# Designing a Minibinder Against an ECF Sigma Factor, Round by Round

The binder covers a largely greasy, aromatic surface formed by several target helices, with acidic residues scattered around it and a few basic ones near one end. The target is an RNA polymerase sigma-70 factor of the ECF subfamily from Oscillospiraceae, possibly only one domain of it. Sigma factors direct RNA polymerase to promoters.

Target: MKKDAFGELYCLYFKQVYLYAYSLCRNHHMAEDLTNDTFYKAMLALDKEVPSTKYWLLRVCRNLFFDFCRKNRDKILPLEDALLSRDEDPLEKLLQDEKHRRLYRAMQALSQWDRELLTMFYYGECSIHWISDFTGHSPGAVKTALSRARSRLKNLMQEE

Within the modelled site, the target's Phe6, Tyr10, Phe14 and Tyr18 line one helix. Phe39, Tyr40 and Met43 form another greasy patch, and Leu91 and Leu94 a third. Glu32, Asp33, Asp37 and Asp47 supply negative charge.

The binder is a 71-residue minibinder, a small bundle of helices.

Starting design: MMKIKKFLKNPKNRKEFDKYVDKFEKEGPESFLDIAEELKKSKASDTDLKLLTGAFSHYFIIKNGLKGLLN

This is the structural model for those sequences.
Amino acid sequence: MKKDAFGELYCLYFKQVYLYAYSLCRNHHMAEDLTNDTFYKAMLALDKEVPSTKYWLLRVCRNLFFDFCRKNRDKILPLEDALLSRDEDPLEKLLQDEKHRRLYRAMQALSQWDRELLTMFYYGECSIHWISDFTGHSPGAVKTALSRARSRLKNLMQEE
Amino acid sequence: MMKIKKFLKNPKNRKEFDKYVDKFEKEGPESFLDIAEELKKSKASDTDLKLLTGAFSHYFIIKNGLKGLLN
């Protein structure tokens, strides 16, 4: 029972968790680690009192990221890791056409908030009300923020 | 947060990681559940479980996860 549910959960939400993790950190290896730890916690929490949902998974992922940031906010190593990941990005190398590489680079230039919003809405299939509940912002504020994030992305895509 | 790169500095962990990835490529993702069940029953260490989960995550990232970002 529980192992079948975990396998379904993993297959159903792996892409969404990974892309959300990437929106937070802009680093393939860190996003991989965050995703792994998120599903590791899900595997340990295979019981009925923990809702194994998209909401729970993204919440765990976000908490793990901010816990990491708190532990490392005063250290030089996180900055150096970010610089190293910009030099070699396996995600960009796997993109097969220039239009997708341009979108990828434009997304990386956005603020973390803009990346989170666009990722949750377009890739996570999260409604405005879902995002409102998840972030604590009103539905109107989420709608306005999404509109502004889309405009900033469009402007970045037009820069050559 | 698990630092898979640190775990893989150990040659034993690297070999086990590679074996899991090869198994997922050959048999598909369903083998993850059987391996995870066996490891939990055998009182495998947290390191073993994290290596399995990391290998599965790596397999999905390489095979399928990146394409979703572009669509």
């Amino acid at each position: 029972m529980k192992k079948d549910a975990f396998g379904e959960l993993y297959c159903l939400y792996f892409k969404q968790v990974y892309l959300y993790a990437y929106s937070l950190c802009r680093n393939h290896h860190m996003a991989e680690d965050l995703t792994n730890d998120t599903f590791y916690k899900a595997m340990l929490a295979l019981d009925k009192e923990v809702p194994s949902t998209k909401y729970w998974l993204l919440r765990v992922c976000r908490n793990l990221f901010f816990d990491f940031c708190r532990k490392n906010r005063d250290k030089i190593l996180p900055l150096e890791d970010a610089l190293l990941s910009r030099d070699e990005d396996p995600l960009e190398k796997l993109l097969q056409d220039e239009k997708h590489r341009r979108l990828y680079r434009a997304m990386q230039a956005l603020s973390q908030w803009d990346r989170e919003l666009l990722t949750m809405f377009y890739y996570g299939e999260c409604s405005i009300h879902w995002i409102s509940d998840f972030t604590g912002h009103s539905p109107g504020a989420v709608k306005t923020a999404l509109s502004r994030a889309r405009s900033r992305l469009k402007n970045l895509m037009q820069e050559e | 947060m698990m630092k898979i790169k640190k775990f893989l500095k150990n040659p034993k962990n690297r070999k086990e990681f590679d074996k899991y990835v090869d198994k997922f490529e050959k048999e598909g993702p369903e083998s993850f559940l059987d391996i995870a069940e066996e490891l939990k029953k055998s009182k495998a260490s947290d390191t073993d479980l994290k290596l399995l989960t990391g290998a599965f995550s790596h397999y999905f990232i390489i095979k399928n996860g990146l394409k979703g970002l572009l669509n």

The structures and the outcomes here are all computed; nothing has been measured. The starting design is the first baseline, and the model cannot place it on the target with confidence. Until that changes, its individual contacts are unknown. Each round tests mutations on the current baseline, which changes only when a variant outranks it.

## Round 1: Leu33→Tyr/Asn71→Ser

After Leu33→Tyr/Asn71→Ser, the binder is predicted to show parity in affinity with the baseline, which stays as it is. Position 33 lies in the binder's third helix, and position 71 is the loop residue at its end. Tyrosine adds an aromatic ring and a hydroxyl; serine is a smaller polar residue than asparagine. Neither version has a trustworthy placement, so the contacts cannot explain the result.

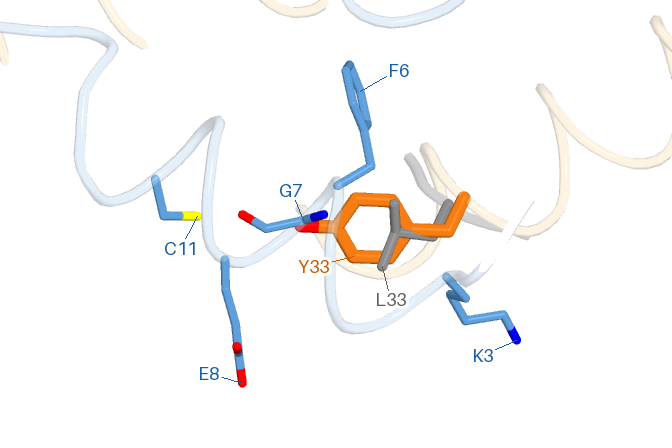
Close-up of Leu33→Tyr with target residues Lys3, Phe6, Gly7, Glu8 and Cys11; the old side chain is gray, the new one orange and the target's residues blue. Each close-up shows one of several predicted models, with close polar atoms joined by dashes; a bond that most other predictions lack is treated as absent in the text.

## Round 2: Lys3→Leu/His58→Asn/Ile61→Thr/Leu69→Arg

With Lys3→Leu/His58→Asn/Ile61→Thr/Leu69→Arg, the binder is expected to bind the target just as before, and the baseline is kept. This variant does get a readable pose. In it, the binder's Leu3 only grazes the target's Asp33, and Thr61, in the fourth helix, only grazes Phe14. Asn58 and Arg69 hold no lasting contact. Such thin contacts may be why nothing is gained: threonine, for one, offers Phe14 less greasy surface than isoleucine could.

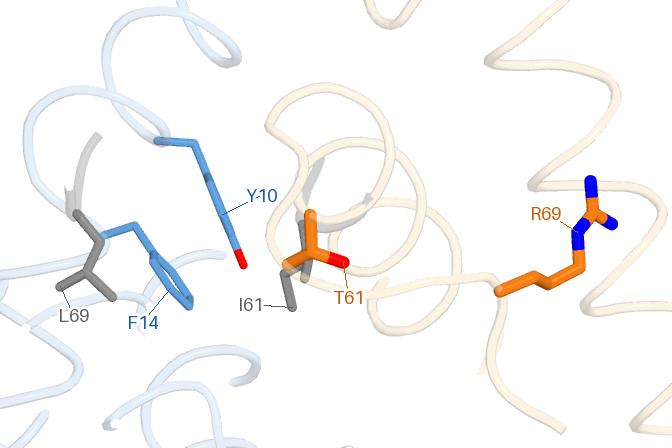
Close-up of Ile61→Thr and Leu69→Arg with target residues Tyr10 and Phe14, the old binder laid onto the new pose.

## Round 3: Lys3→Asn/Leu66→Tyr

What Lys3→Asn/Leu66→Tyr does, basically, is leave predicted binding as it was, so the baseline carries on unchanged. Asn3 gives up lysine's positive charge in the first loop, while Tyr66 puts a ring at the start of the fifth helix. The model settles on no clear placement before or after, and the contacts therefore offer no reason for the tie.

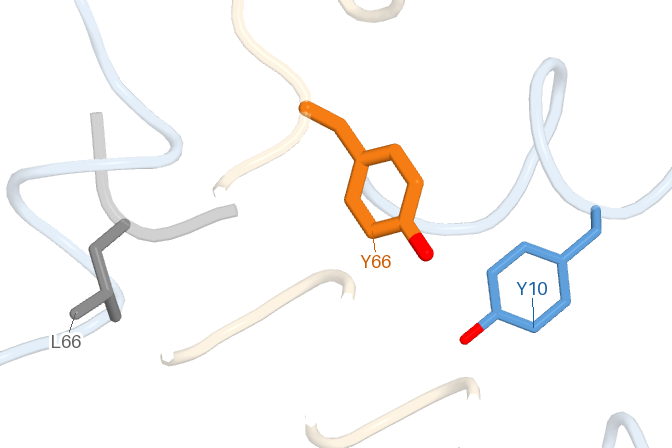
Close-up of Leu66→Tyr with target residue Tyr10, the old binder laid onto the new pose.

## Round 4: Phe60→Trp/Ile61→Arg

Phe60→Trp/Ile61→Arg is predicted to be binding-neutral, and the baseline does not move. Both positions sit side by side in the fourth helix. Tryptophan keeps the aromatic character of phenylalanine in a larger form, whereas arginine replaces a greasy side chain with a long, charged one. No reliable contacts are available on either side of the comparison, so any opposing effects of the two mutations stay hidden.

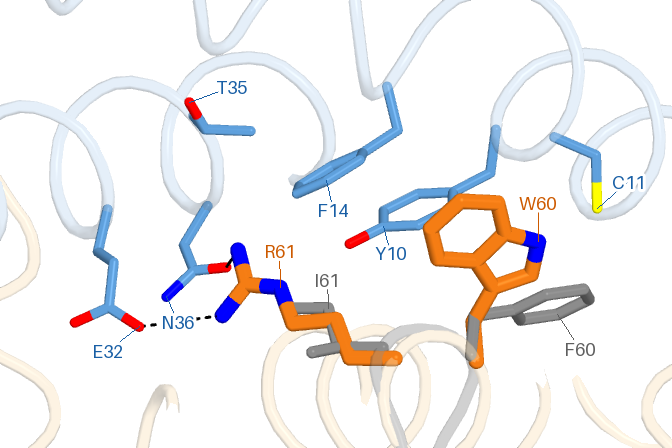
Close-up of Phe60→Trp and Ile61→Arg with target residues Tyr10, Cys11, Phe14, Glu32, Thr35 and Asn36, the old binder laid onto the new pose.

## Round 5: Ser57→Asp/His58→Gln

For this binder, Ser57→Asp/His58→Gln is predicted to hinder binding, and the baseline is retained. In the fourth helix, a small polar serine becomes a negatively charged aspartate, and the neighbouring histidine becomes an uncharged glutamine. Without a dependable pose, the model does not show what either new side chain meets, and the drop cannot be assigned to one of them.

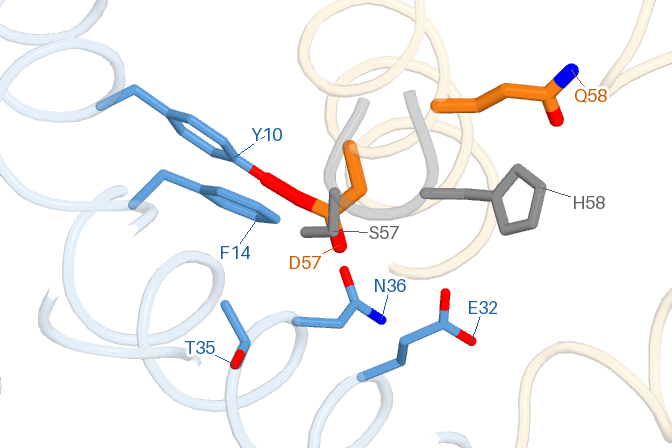
Close-up of Ser57→Asp and His58→Gln with target residues Tyr10, Phe14, Glu32, Thr35 and Asn36.

## Round 6: Lys40→Phe/Leu49→Phe/Phe56→Leu/Ser57→Asn

After Lys40→Phe/Leu49→Phe/Phe56→Leu/Ser57→Asn, the binder is predicted to show a loss in affinity relative to the baseline, which stays in place. Position 40 is in the third helix and loses its positive charge. The other three are in the fourth helix, where one ring is added, another removed, and serine grows into asparagine. The pose is uncertain throughout, so the four changes cannot be separated.

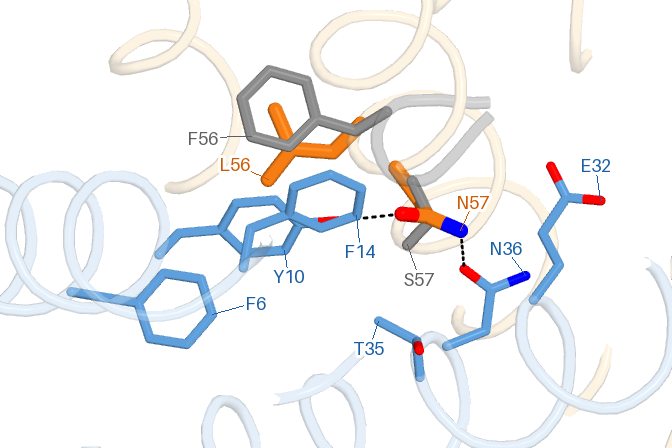
Close-up of Phe56→Leu and Ser57→Asn with target residues Phe6, Tyr10, Phe14, Glu32, Thr35 and Asn36.

## Round 7: Lys5→Ile/Ile61→Lys

With Lys5→Ile/Ile61→Lys, the binder is expected to bind the target less avidly, and the baseline stands. The pair moves a positive charge from the first helix to the fourth and a greasy side chain the other way. Overall composition is unchanged, so the predicted loss probably reflects where each side chain sits, although no confident contacts show how.

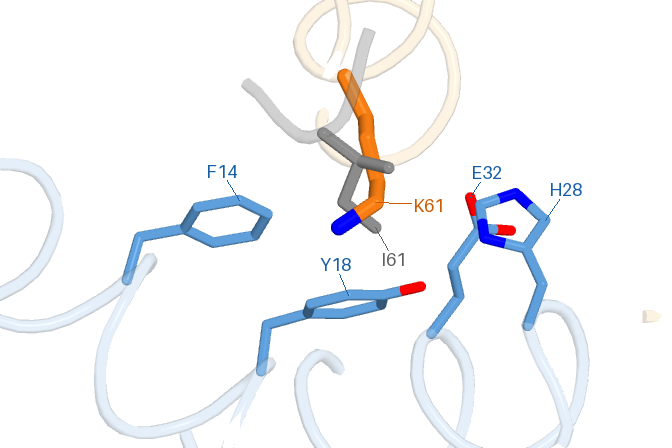
Close-up of Ile61→Lys with target residues Phe14, Tyr18, His28 and Glu32.

## Round 8: Leu33→Val/Lys50→Arg/Thr53→Val/Gly54→Ala

What Leu33→Val/Lys50→Arg/Thr53→Val/Gly54→Ala does, basically, is boost predicted binding, and this variant becomes the new baseline. It also brings a readable interface. Arg50 forms a salt bridge with the target's Asp37 and lies against Tyr40. Val53 nestles among Phe39, Tyr40 and Met43, Val33 rests on Lys3, and Ala54 makes slight contact with Asn36. A likely reason is that charge now meets charge while a greasy side chain meets a greasy patch. The four arrive together, so none can claim the gain alone.

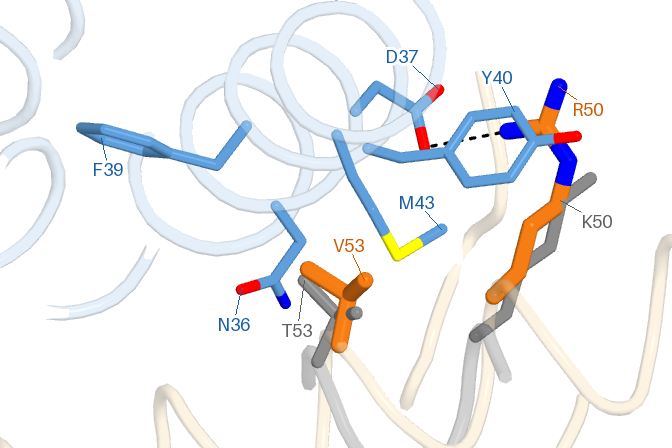
Close-up of Lys50→Arg and Thr53→Val with target residues Asn36, Asp37, Phe39, Tyr40 and Met43.

## Round 9: Lys5→Met/Arg50→Tyr

Lys5→Met/Arg50→Tyr is a predicted loss for binding, leaving the baseline from round 8 in place. There, the binder's Lys5 lies against the target's His29, and Arg50 pairs with Asp37 while covering Tyr40. Tyrosine can still offer a ring, but it lacks the positive charge for that salt bridge, which may explain the drop. The variant's own pose is too uncertain to confirm it.

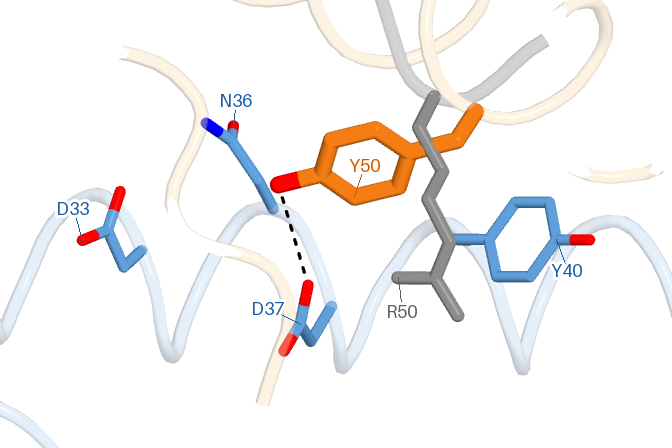
Close-up of Arg50→Tyr with target residues Asp33, Asn36, Asp37 and Tyr40.

## Round 10: Met2→His/Ile61→Gly

For this binder, Met2→His/Ile61→Gly is predicted to hinder binding severely, so the baseline remains. In the baseline, Met2 uses its backbone to hydrogen-bond the target's Asp37, and Ile61 covers Phe14. Glycine has no side chain to lay on that ring, a plausible part of the large loss. What histidine contributes is unclear, because the variant has no settled pose.

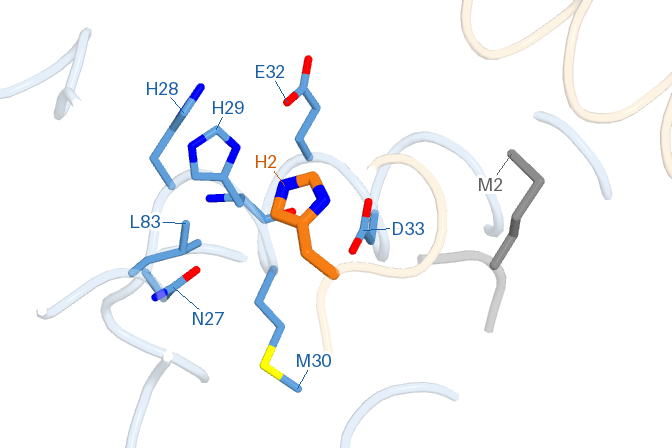
Close-up of Met2→His with target residues Asn27, His28, His29, Met30, Glu32, Asp33 and Leu83, the variant laid onto the earlier design's pose.

## Round 11: Glu37→Leu/Lys40→Ala

After Glu37→Leu/Lys40→Ala, the binder is predicted to show a large loss in affinity relative to the baseline, which is kept. Both residues are in the third helix. The binder's Glu37 has no stable partner on the target, but Lys40 makes a salt bridge with Asp47. Alanine is short and uncharged and cannot make that pairing, which probably contributes to the fall, though the two mutations are not tested apart.

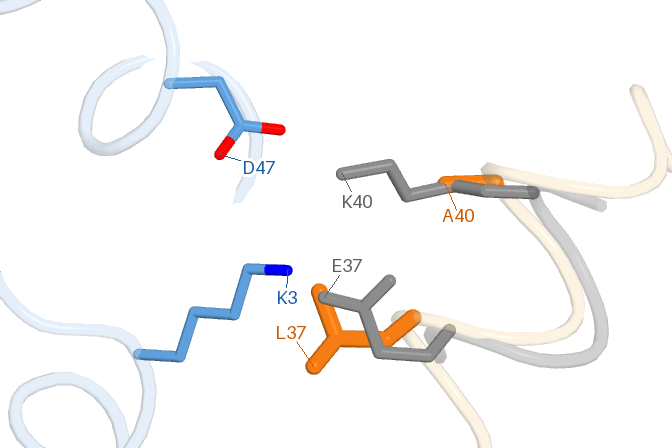
Close-up of Glu37→Leu and Lys40→Ala with target residues Lys3 and Asp47, the variant laid onto the earlier design's pose.

## Round 12: Glu37→Tyr/Val53→Tyr/Ala54→Tyr/Phe60→Ile

With Glu37→Tyr/Val53→Tyr/Ala54→Tyr/Phe60→Ile, the binder is expected to bind the target less avidly, and the baseline persists. Before the change, Val53 sits against the target's Phe39, Tyr40 and Met43, Ala54 lightly meets Asn36, and Phe60 covers Tyr10, Cys11 and Phe14. Two bulky tyrosines side by side may not fit where valine and alanine do. Isoleucine also gives up the ring at position 60, and the data do not say which change matters most.

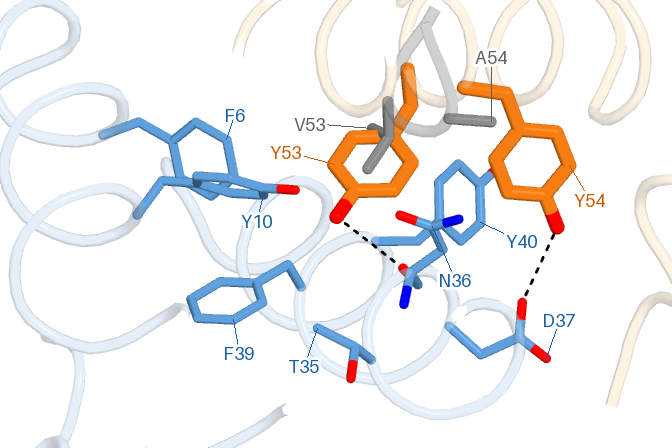
Close-up of Val53→Tyr and Ala54→Tyr with target residues Phe6, Tyr10, Thr35, Asn36, Asp37, Phe39 and Tyr40.

## Round 13: Asp46→Glu/Arg50→Thr

What Asp46→Glu/Arg50→Thr does, basically, is reduce predicted binding, and the baseline is unchanged. The binder's Asp46 hydrogen-bonds the target's Tyr40, the same residue that Arg50 covers while pairing with Asp37. Glutamate keeps the negative charge on a longer side chain, but threonine is short and neutral. Losing the Asp37 salt bridge is a reasonable suspect, not a proven one.

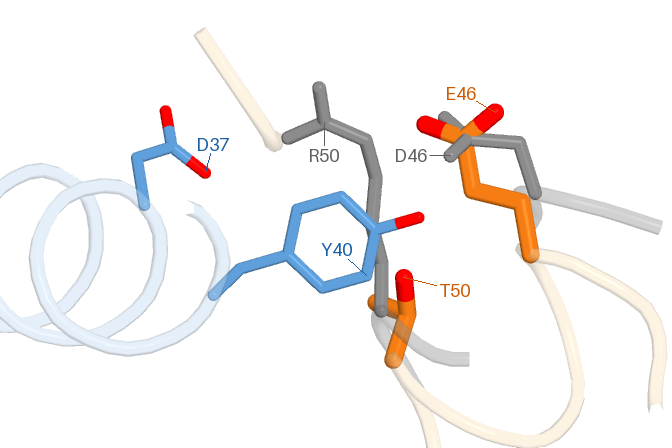
Close-up of Asp46→Glu and Arg50→Thr with target residues Asp37 and Tyr40.

## Round 14: Met1→Leu/Phe32→Thr/Ser57→Pro/Leu70→His

Met1→Leu/Phe32→Thr/Ser57→Pro/Leu70→His is predicted to be a heavy loss for binding, and the baseline holds. These positions span the interface. Met1 sits among the target's Met30, Asp33, Leu34, Asp37 and Phe68; Phe32 covers Phe6 and Met43; Ser57 hydrogen-bonds Tyr10 and Asn36; and Leu70 meets Leu91 and Leu95. Proline tends to disrupt a helix, so it may harm the fourth helix itself, but the other three changes could also share the blame.

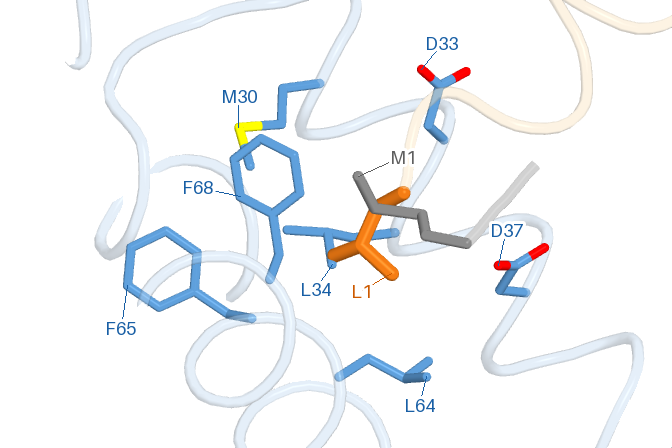
Close-up of Met1→Leu with target residues Met30, Asp33, Leu34, Asp37, Leu64, Phe65 and Phe68, the variant laid onto the earlier design's pose.

## Round 15: Asp46→Trp/Leu49→His/Arg50→Leu/Phe60→Tyr

For this binder, Asp46→Trp/Leu49→His/Arg50→Leu/Phe60→Tyr is predicted to hinder binding greatly, so the baseline survives. All four changes fall in the fourth helix. They replace the partner of the target's Tyr40, the leucine resting on Met43, the arginine paired with Asp37, and the phenylalanine covering Tyr10, Cys11 and Phe14. The simplest inference is that polar and greasy side chains have been swapped where the target wants the original kind.

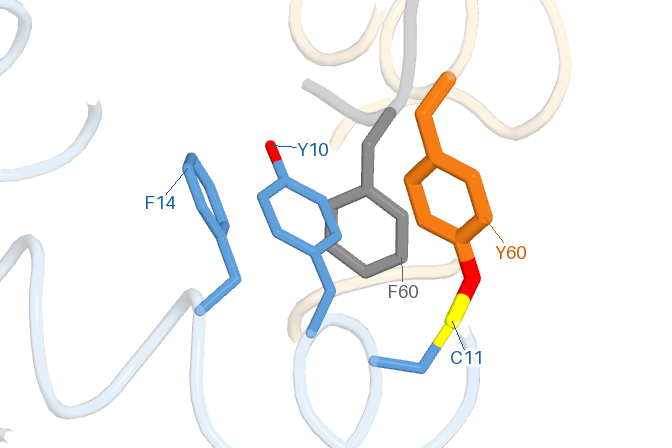
Close-up of Phe60→Tyr with target residues Tyr10, Cys11 and Phe14.

## Round 16: Asp46→Leu/Arg50→Asn

After Asp46→Leu/Arg50→Asn, the binder is predicted to show a large loss in affinity relative to the baseline, which again stays. Leucine cannot form the side-chain hydrogen bond that Asp46 makes with the target's Tyr40, and neutral asparagine cannot replace Arg50's salt bridge with Asp37. Losing both polar links probably hurts, but their separate shares are unknown.

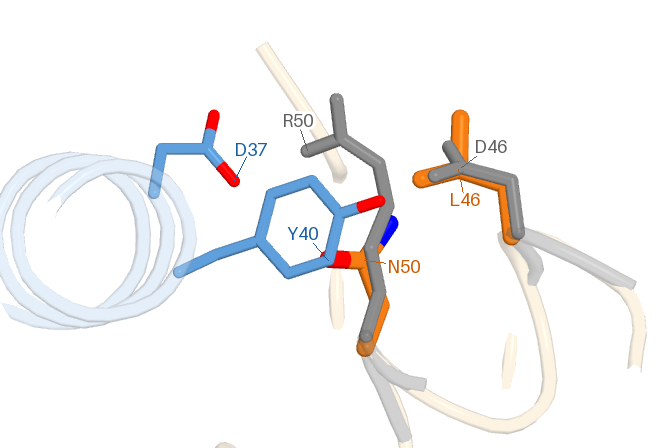
Close-up of Asp46→Leu and Arg50→Asn with target residues Asp37 and Tyr40.

## Round 17: Lys5→Phe/Leu69→Asn

With Lys5→Phe/Leu69→Asn, the binder is expected to bind the target just as before, and the baseline is not replaced. Phe5 still lies against the target's His29, as Lys5 does. Asn69, in the fifth helix, loses leucine's contact with Leu19. The pose also shifts, and the binder's Leu66 comes away from Leu94. Keeping the His29 contact may help offset those losses.

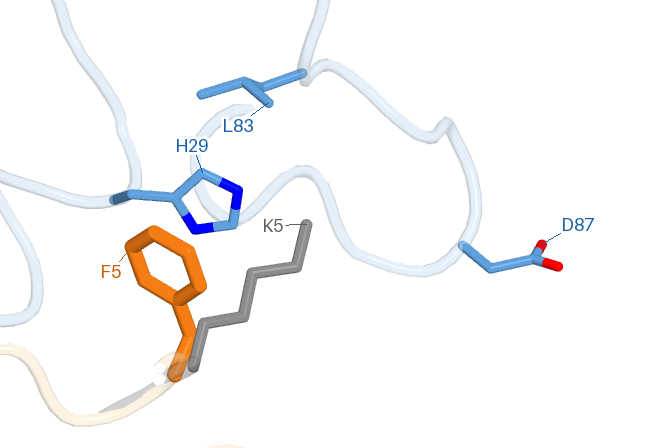
Close-up of Lys5→Phe with target residues His29, Leu83 and Asp87.

## Round 18: Ser57→Tyr/Gly68→Leu

What Ser57→Tyr/Gly68→Leu does, basically, is boost predicted binding by a large margin, and the variant becomes the baseline. Ser57's hydrogen bonds to the target's Tyr10 and Asn36 give way to a broader contact: Tyr57 lies against Phe14, Glu32 and Asn36 and hydrogen-bonds Glu32. Leu68 touches Lys15 only lightly, much as Gly68 did, and Lys5 gains a hydrogen bond to His29. Tyrosine's ring and hydroxyl probably suit this mixed greasy and acidic spot, though Leu68 may also help.

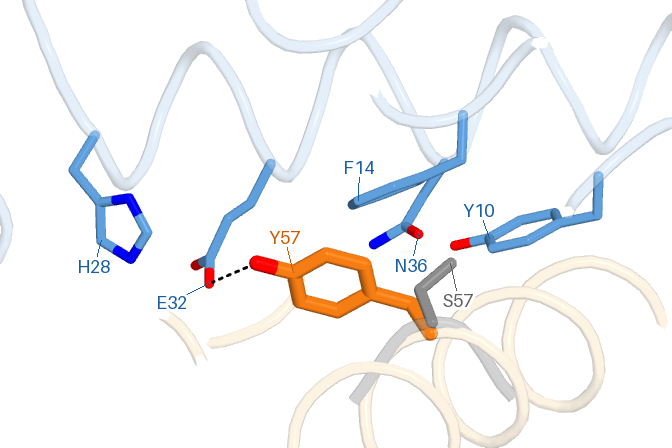
Close-up of Ser57→Tyr with target residues Tyr10, Phe14, His28, Glu32 and Asn36.

## Round 19: Ile62→Lys/Leu66→Phe

Ile62→Lys/Leu66→Phe is a predicted gain for binding, and it is carried forward as the baseline. Leu66 touches the target's Leu91 and Leu94; Phe66 keeps both and adds Tyr18, His28 and Pro90. Position 62 has no stable target contact before or after. Elsewhere, the binder's Asp34 gains a salt bridge with Lys3, while Lys5 loses its hydrogen bond to His29 and Tyr57 its contact with Asn36. The larger aromatic surface at position 66 is the likeliest reason, though Lys62 is not tested alone.

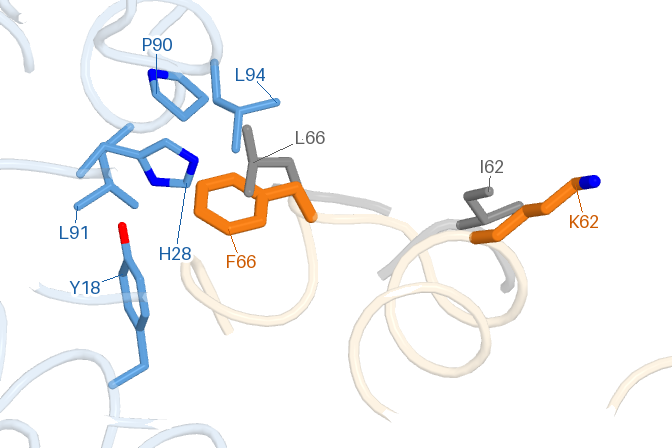
Close-up of Ile62→Lys and Leu66→Phe with target residues Tyr18, His28, Pro90, Leu91 and Leu94.

## The final design

The round 19 variant is the overall best. It is predicted to be far better than the starting design, and its modelled interface is now confident.

Final design: MMKIKKFLKNPKNRKEFDKYVDKFEKEGPESFVDIAEELKKSKASDTDLRLLVAAFYHYFIKKNGFKLLLN

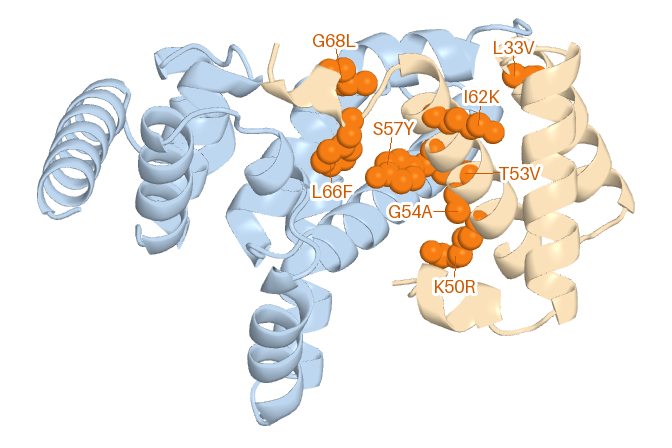
The whole final complex, with the target in pale blue, the binder in pale orange, and the side chains that differ from the start as orange spheres.

## What this target wants from a binder

The predictions favor a fourth helix that alternates greasy and polar contacts. Position 50 wants arginine, facing the target's Asp37 and Tyr40: tyrosine, threonine, leucine and asparagine all rank lower, though always alongside another mutation. Position 46 appears to want aspartate for Tyr40, with the same caveat. Valine at 53 and leucine at 49 suit the Phe39, Tyr40 and Met43 patch.

Further along, tyrosine at 57 fits Phe14 and Glu32, while aspartate, asparagine and proline all appear in weaker variants. Phenylalanine at 60 and isoleucine at 61 cover the aromatic strip around Phe14. Replacements there range from neutral, before any clear pose exists, to strongly unfavorable, always in combination.

At the fifth helix, phenylalanine at 66 reaches the Leu91 and Leu94 patch. Tyrosine there makes no difference in the early, poorly placed design, so a ring alone is no guarantee. Position 69 seems more forgiving. In the third helix, lysine at 40 matches Asp47, and phenylalanine at 32 covers Phe6 and Met43. Position 5 appears to tolerate phenylalanine, but variants carrying isoleucine or methionine rank lower.

The predictions advise against removing the positive charges facing Asp37 and Asp47, stripping side chains away from Phe14, placing proline within the fourth helix, or crowding positions 53 and 54 with large rings. Because most mutations were tested together, these are leads for single-change tests, and only experiments can show whether the binder truly binds.